User: My target is a cupin domain-containing protein from Thermoprotei, and my binder is a nanobody.

Target sequence: MSRKEVRVVKVNDVDAVIPLMCDVKGFKVKRLITKGRENSDKLMLGVCFVEPRAKGYRWSFTDKDEVYYVLRGRLRLKWDGNAVEFSEGDAVYLPAGYSYELENLSDEEAVIVYVLTPPIE

Starting nanobody: QVQLQESGGGLVQAGGSLRLSCAASGSINSDWFMGWYRQAPGKQREFVAISHGKDIFEAGSVKGRFTISRDNAKNTVYLQMNSLEPEDTAVYYCNVKNVDDSYWGQGTQVTVSA

Backbone model:
Amino acid sequence: MSRKEVRVVKVNDVDAVIPLMCDVKGFKVKRLITKGRENSDKLMLGVCFVEPRAKGYRWSFTDKDEVYYVLRGRLRLKWDGNAVEFSEGDAVYLPAGYSYELENLSDEEAVIVYVLTPPIE
Amino acid sequence: QVQLQESGGGLVQAGGSLRLSCAASGSINSDWFMGWYRQAPGKQREFVAISHGKDIFEAGSVKGRFTISRDNAKNTVYLQMNSLEPEDTAVYYCNVKNVDDSYWGQGTQVTVSA
């Protein structure tokens, strides 16, 4: 029915909220491009803010891939006994099907852009 | 508006099983997240399990012991808890949410005796 349109979403116009998958202290997100608001039916994009040394954020998707791009900080991603570390300027591909856990390894706030396809909603 | 009715908590001996239910009323569909969190006395509320569409996610501490399932026709999420341990003692909260809204149940007590 309605036609898709170009949208600009300013990060300062979006409130930080608790992530959908897990309510763990120290993790907040701003969902910037969504299916419901921006009519984006193929991808979702947001920014995740992780307090210093915060850990224990866990999630899994059966059919959704994710990509991270790190704006600031140094983080660890764990899955199935594996771990990788990544930092500012790195991109991370998270295929569907694993159970992941994220941790901020630094004493400063970490900031990650995340893309999720297909979108949650 | 969404309202939640939880049931199934109680007292059980270690090694036993319980099944929690949470029935949601109002306008929800398969795109909503439905799941369970728990809070032990003096501790932060922690994630237990969540269902979204066909996806199921379980905390590492309960993986293999707890199973979440969902009946979309009844707008009801279940948590089958097997091999219960005293460390599972907590108030269990149903949570139903989407990108905009989040609703919590009143909580149901689960107590696992040694």

Where does the nanobody sit?

Advisor: It covers the target loop from L20 to D23, the stretch from S60 to D63, and the terminal I120 and E121. Numbering runs sequentially along each chain, not by an antibody scheme. All structures and outcomes here are computed, and none is measured.

User: What is the expected outcome of the nanobody swaps I50P/D55W/F57L?

Advisor: Predicted binding is far worse, so the starting design stays the baseline. There, I50 touches target M21, D55 hydrogen-bonds to target T62, and F57 rests on target S60. The variant has no reliable pose. Proline may distort the binder's strand, but no swap is isolated.

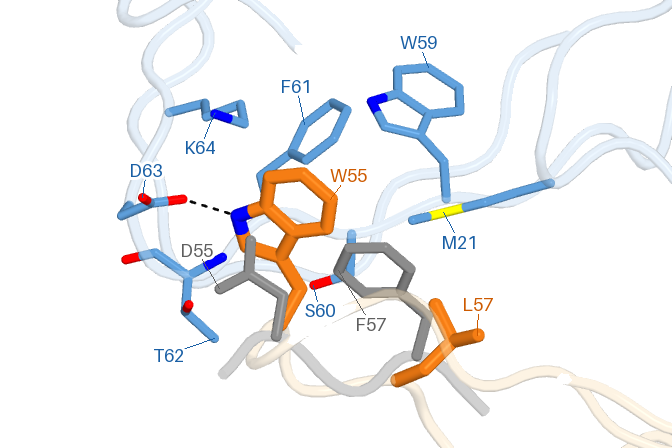
Binder swaps D55W/F57L near target S60, F61 and T62, with old side chains gray, new ones orange and target residues blue. Each close-up shows one of several predicted models, with close polar atoms joined by dashes; the discussion ignores those that don't recur across predictions.

User: Is F33Y likely to strengthen binding?

Advisor: No, it is predicted to be neutral and is not kept. Both rings lie against target L20, M21 and I120. The hydroxyl adds a hydrogen bond to target E121, but the pose shifts and binder V99 loses its bond to target R31, perhaps cancelling the gain.

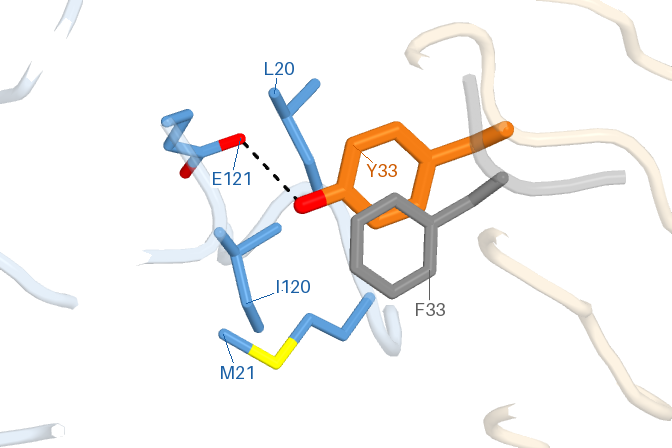
F33Y near target L20, M21, I120 and E121.

User: Would you expect D55N to destabilise the complex?

Advisor: No, modelled stability is about the same, and the baseline stands. Asparagine keeps the hydrogen bonds to target T62, adds one to the target's S60 backbone, and removes a negative charge beside target D63. In the shifted pose, however, binder F57 leaves S60.

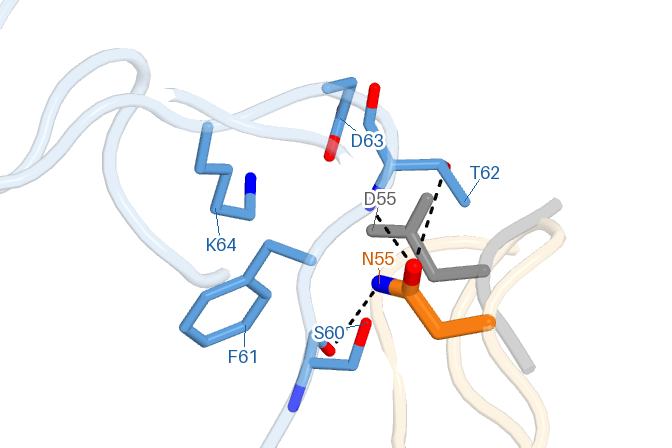
D55N near target S60, T62 and D63.

User: How should F33P/D55Y/K97R compare with the baseline?

Advisor: Binding is predicted to suffer. The swaps replace the ring against target L20 and M21, the aspartate bonded to target T62, and the lysine bonded to L20's backbone. Without a dependable pose, the new contacts are unknown.

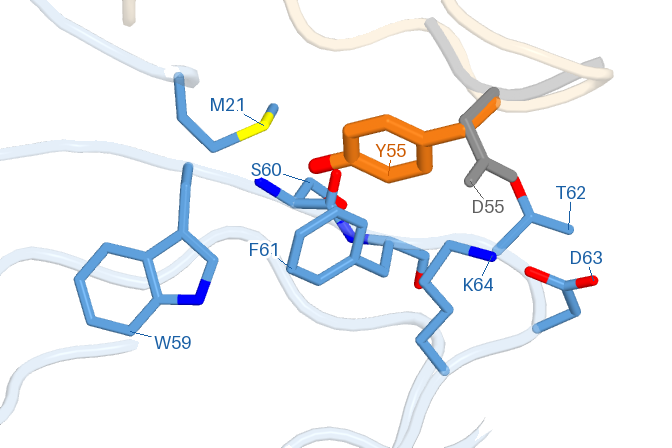
D55Y, overlaid on the earlier pose, near target F61 and T62.

User: Is D31N/D55P/N98S likely to bind more tightly?

Advisor: No, predicted binding is much weaker, with no settled pose. D31N removes a like charge near target E121, and binder N98 only grazes the target in the baseline. Proline cannot reproduce D55's side-chain hydrogen bonding, a plausible but unproven cause.

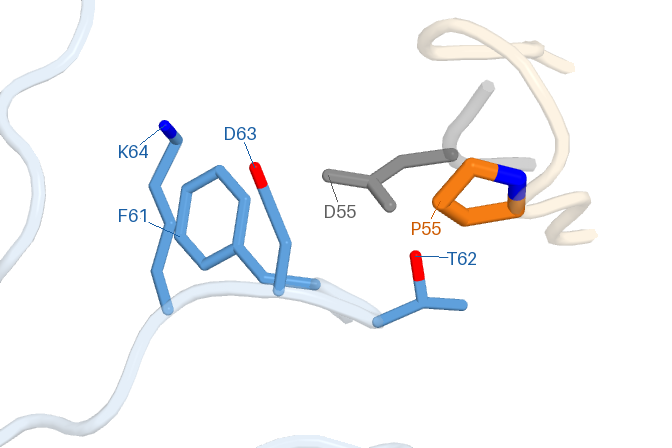
D55P near target F61, T62, D63 and K64.

User: Would D55S/F57E/N98G destabilise the complex?

Advisor: Yes, severely, according to the prediction. It shortens the side chain bonded to target T62, trades the ring on target S60 for a charge, and may loosen CDR3 with glycine. The placement is too uncertain to separate these effects.

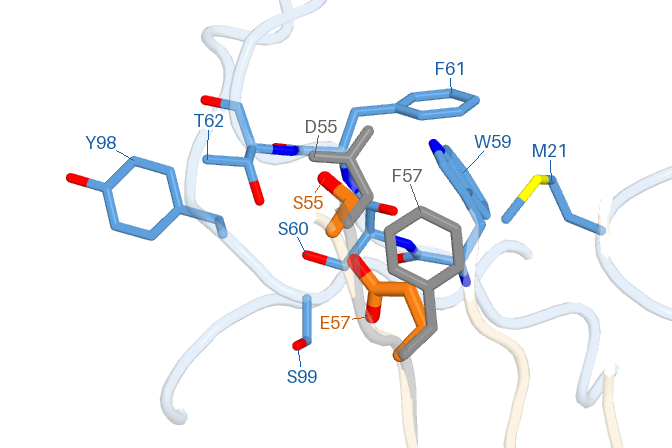
D55S/F57E, overlaid on the earlier pose, near target M21, W59, S60 and T62.

User: What is expected of D31K/N98S?

Advisor: Weaker predicted binding. Replacing the binder's aspartate beside target E121 with lysine looks electrostatically attractive, but no trustworthy pose emerges, and the contacts do not explain the loss.

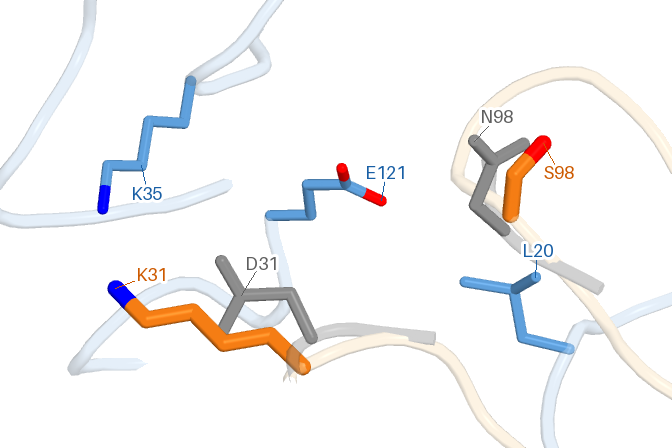
D31K/N98S, overlaid on the earlier pose, near target L20, K35 and E121.

User: Is E58D/A59Y likely to strengthen binding?

Advisor: Yes, predicted binding improves, and this variant becomes the baseline. Neither old residue holds a steady contact. Now Y59 rests on target V24 and D58 brushes target R58. The pose shifts, and binder Y37 and F47 both gain contacts with target D23. Covering valine with a ring plausibly helps, though the swaps share the credit.

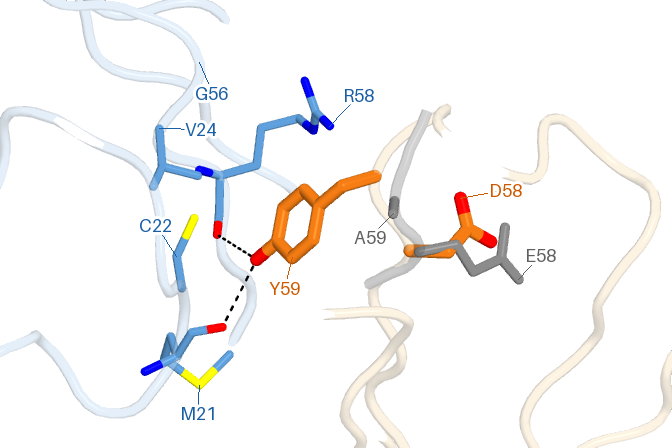
E58D/A59Y near target V24, G56 and R58, with the old binder overlaid on the new pose.

User: Would you expect K54G/D101V to destabilise the complex?

Advisor: Yes, modelled stability falls, so the pair is dropped. Binder position 54 only grazes target T62 before and after, and position 101 has no steady contact either way. The contacts offer no explanation.

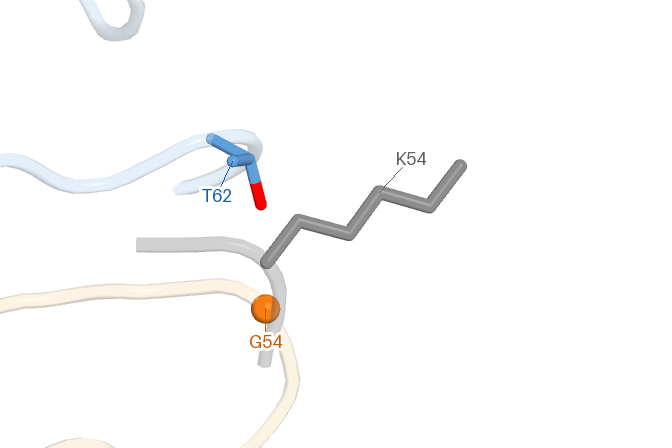
K54G near target T62.

User: How should D55E/Y59M/V99A fare?

Advisor: Far worse in predicted binding, with no reliable pose. Baseline V99 nestles among target R31, T34, M44, I120 and E121, where alanine would fill less space. The variant also removes the ring on target V24 and lengthens the acid beside target T62. Any of these could matter.

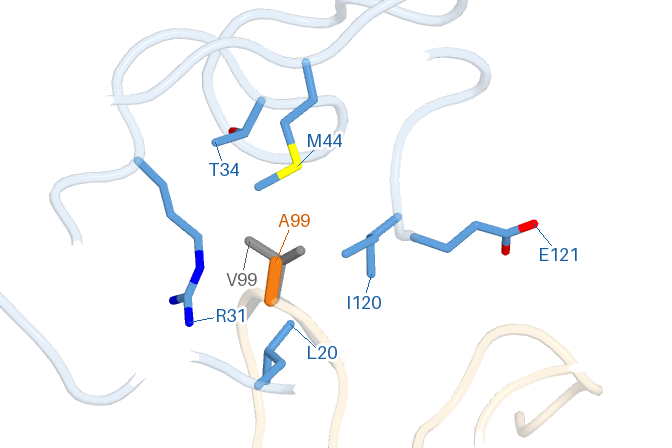
V99A, overlaid on the earlier pose, near target R31, T34, M44 and I120.

User: Is Y59A/V99L likely to tighten binding?

Advisor: No, it is predicted to weaken it. A59 loses target V24 and merely brushes target R58. L99 still touches target R31 and E121, but loses valine's other packing and its backbone bond to E121. Both losses may contribute.

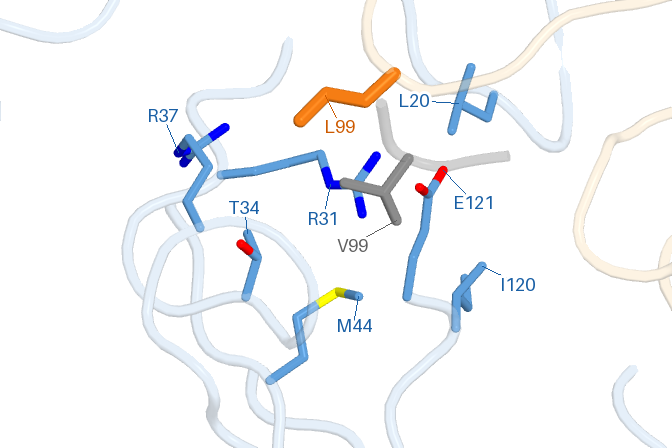
V99L near target R31, M44, I120 and E121.

User: Would Y59F/D100F destabilise the complex?

Advisor: Yes, the computed loss is large. Y59F removes the hydroxyl from the ring on target V24, while D100F puts a bulky hydrophobe where aspartate skims target G36. The resulting pose is uncertain, and so is the cause.

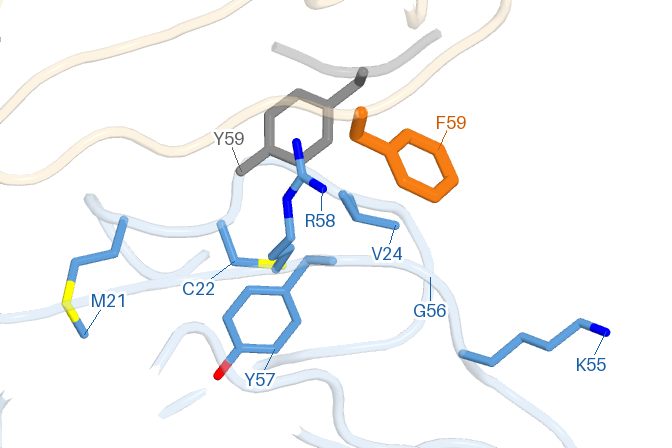
Y59F near target V24, G56 and Y57.

User: What is the expected outcome of I28V/I56T/V99R?

Advisor: Predicted binding improves, making this the baseline. T56 gains a backbone-to-backbone hydrogen bond with target S60, binder F57 reaches target Y57, and binder F47 reaches target V24. Position 28 stays out of contact. R99 gives up valine's packing and sits near the like-charged target R31, so the gain may come from CDR2 fitting the target strand better.

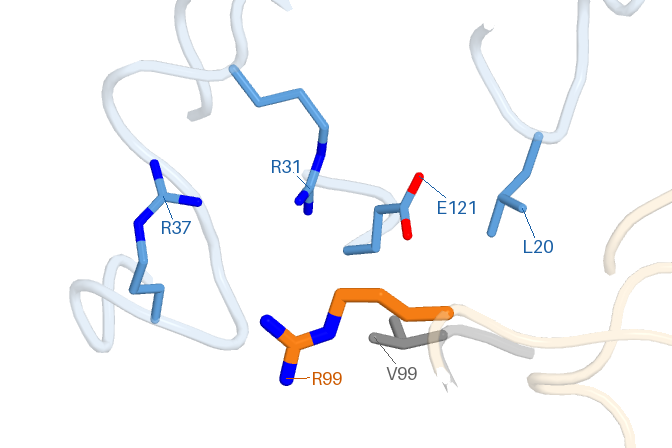
V99R near target R31 and E121, with the old binder overlaid on the new pose.

User: Is F33I/T56Y/Y59I likely to strengthen binding?

Advisor: No, it is predicted to weaken it greatly. In a shifted pose, I33 keeps target L20 but loses M21 and I120. Y56 loses the backbone bond to target S60, and I59 leaves target V24 and G56. Isoleucine seems to lack the reach of the rings it replaces.

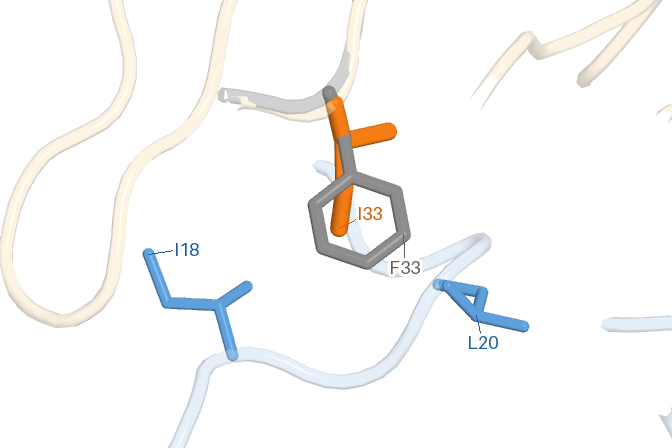
F33I near target I18 and L20, with the old binder overlaid on the new pose.

User: Would you expect K54G alone to destabilise the complex?

Advisor: No, the modelled complex is more stable and becomes the baseline. Glycine gives up lysine's packing and backbone bond with target T62, but binder D55 gains a hydrogen bond there, perhaps through a more flexible turn. The earlier loss with K54G/D101V could reflect either D101V or the different baseline.

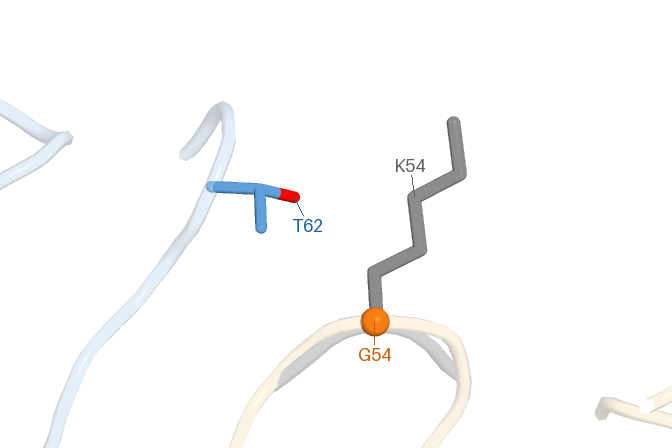
K54G beside target T62.

User: How should G54T/D58S/R99G compare?

Advisor: Expected binding is far worse, although T54 hydrogen-bonds to target T62. S58 keeps the backbone bond to target R58 but loses aspartate's packing and salt bridge. G99 loses all that arginine now provides, including a salt bridge to target E121. Removing both charge pairs probably outweighs the gain.

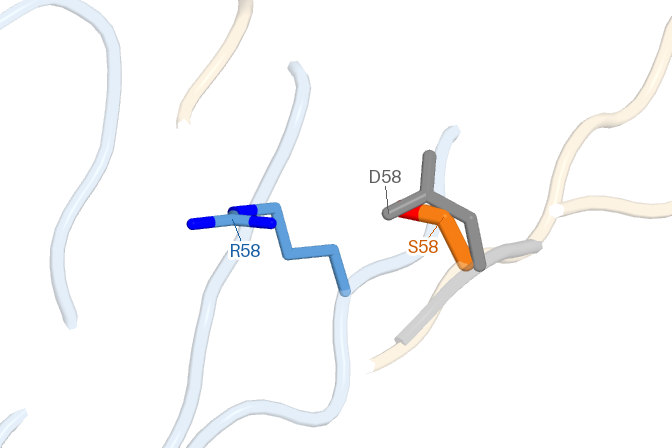
D58S near target R58.

User: Is D31N/W32F/F33Y likely to strengthen binding?

Advisor: Yes, predicted binding improves, and the swaps are kept. Binder positions 31 and 32 make no steady contact before or after. Y33 holds target L20 and M21 but releases I120. Binder R99 moves away from target R31, possibly easing repulsion. F33Y alone is neutral on the starting design, so the source of the gain is unclear.

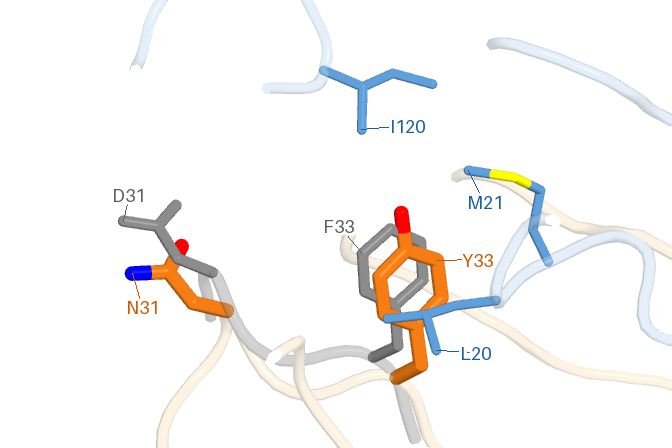
D31N/F33Y near target L20, M21 and I120.

User: Which design is best overall?

Advisor: This last variant, carrying I28V/D31N/W32F/F33Y/K54G/I56T/E58D/A59Y/V99R. Its predicted binding is far better than the starting design's, and its interface is modelled with confidence.

Final nanobody: QVQLQESGGGLVQAGGSLRLSCAASGSVNSNFYMGWYRQAPGKQREFVAISHGGDTFDYGSVKGRFTISRDNAKNTVYLQMNSLEPEDTAVYYCNVKNRDDSYWGQGTQVTVSA

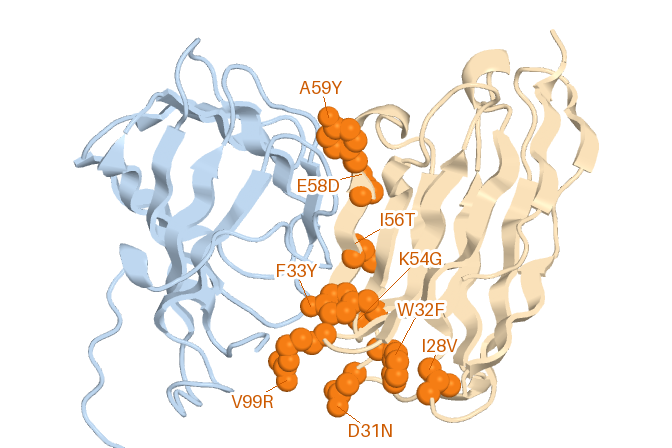
The final complex, with the target pale blue, the binder pale orange and side chains that differ from the start as orange spheres.

User: What does this target want from a binder?

Advisor: The predictions favor a binder that runs alongside the target's strand, pairing the backbones of binder T56, D58 and G60 with target S60, R58 and G56. They also favor hydrophobic cover for the neighbouring loop: binder Y33 on target L20 and M21, I50 and F57 on target M21, and F47 and Y59 on target V24. Binder F57 also meets the target's aromatic Y57, W59 and F61.

Polar partners surround this core. Binder D55 bonds to target T62 and K64, though asparagine is tolerated in the starting design, and glycine suits position 54 in the later baseline. Binder D58 and R99 form salt bridges with target R58 and E121, while binder Y37 and K97 hydrogen-bond to target D23 and L20.

The predictions disfavor variants that introduce prolines at the interface, remove the rings at binder positions 33, 57 or 59, put bulky residues at 55, or strip both charges from 58 and 99. Those warnings come from combined swaps, so each is an inference.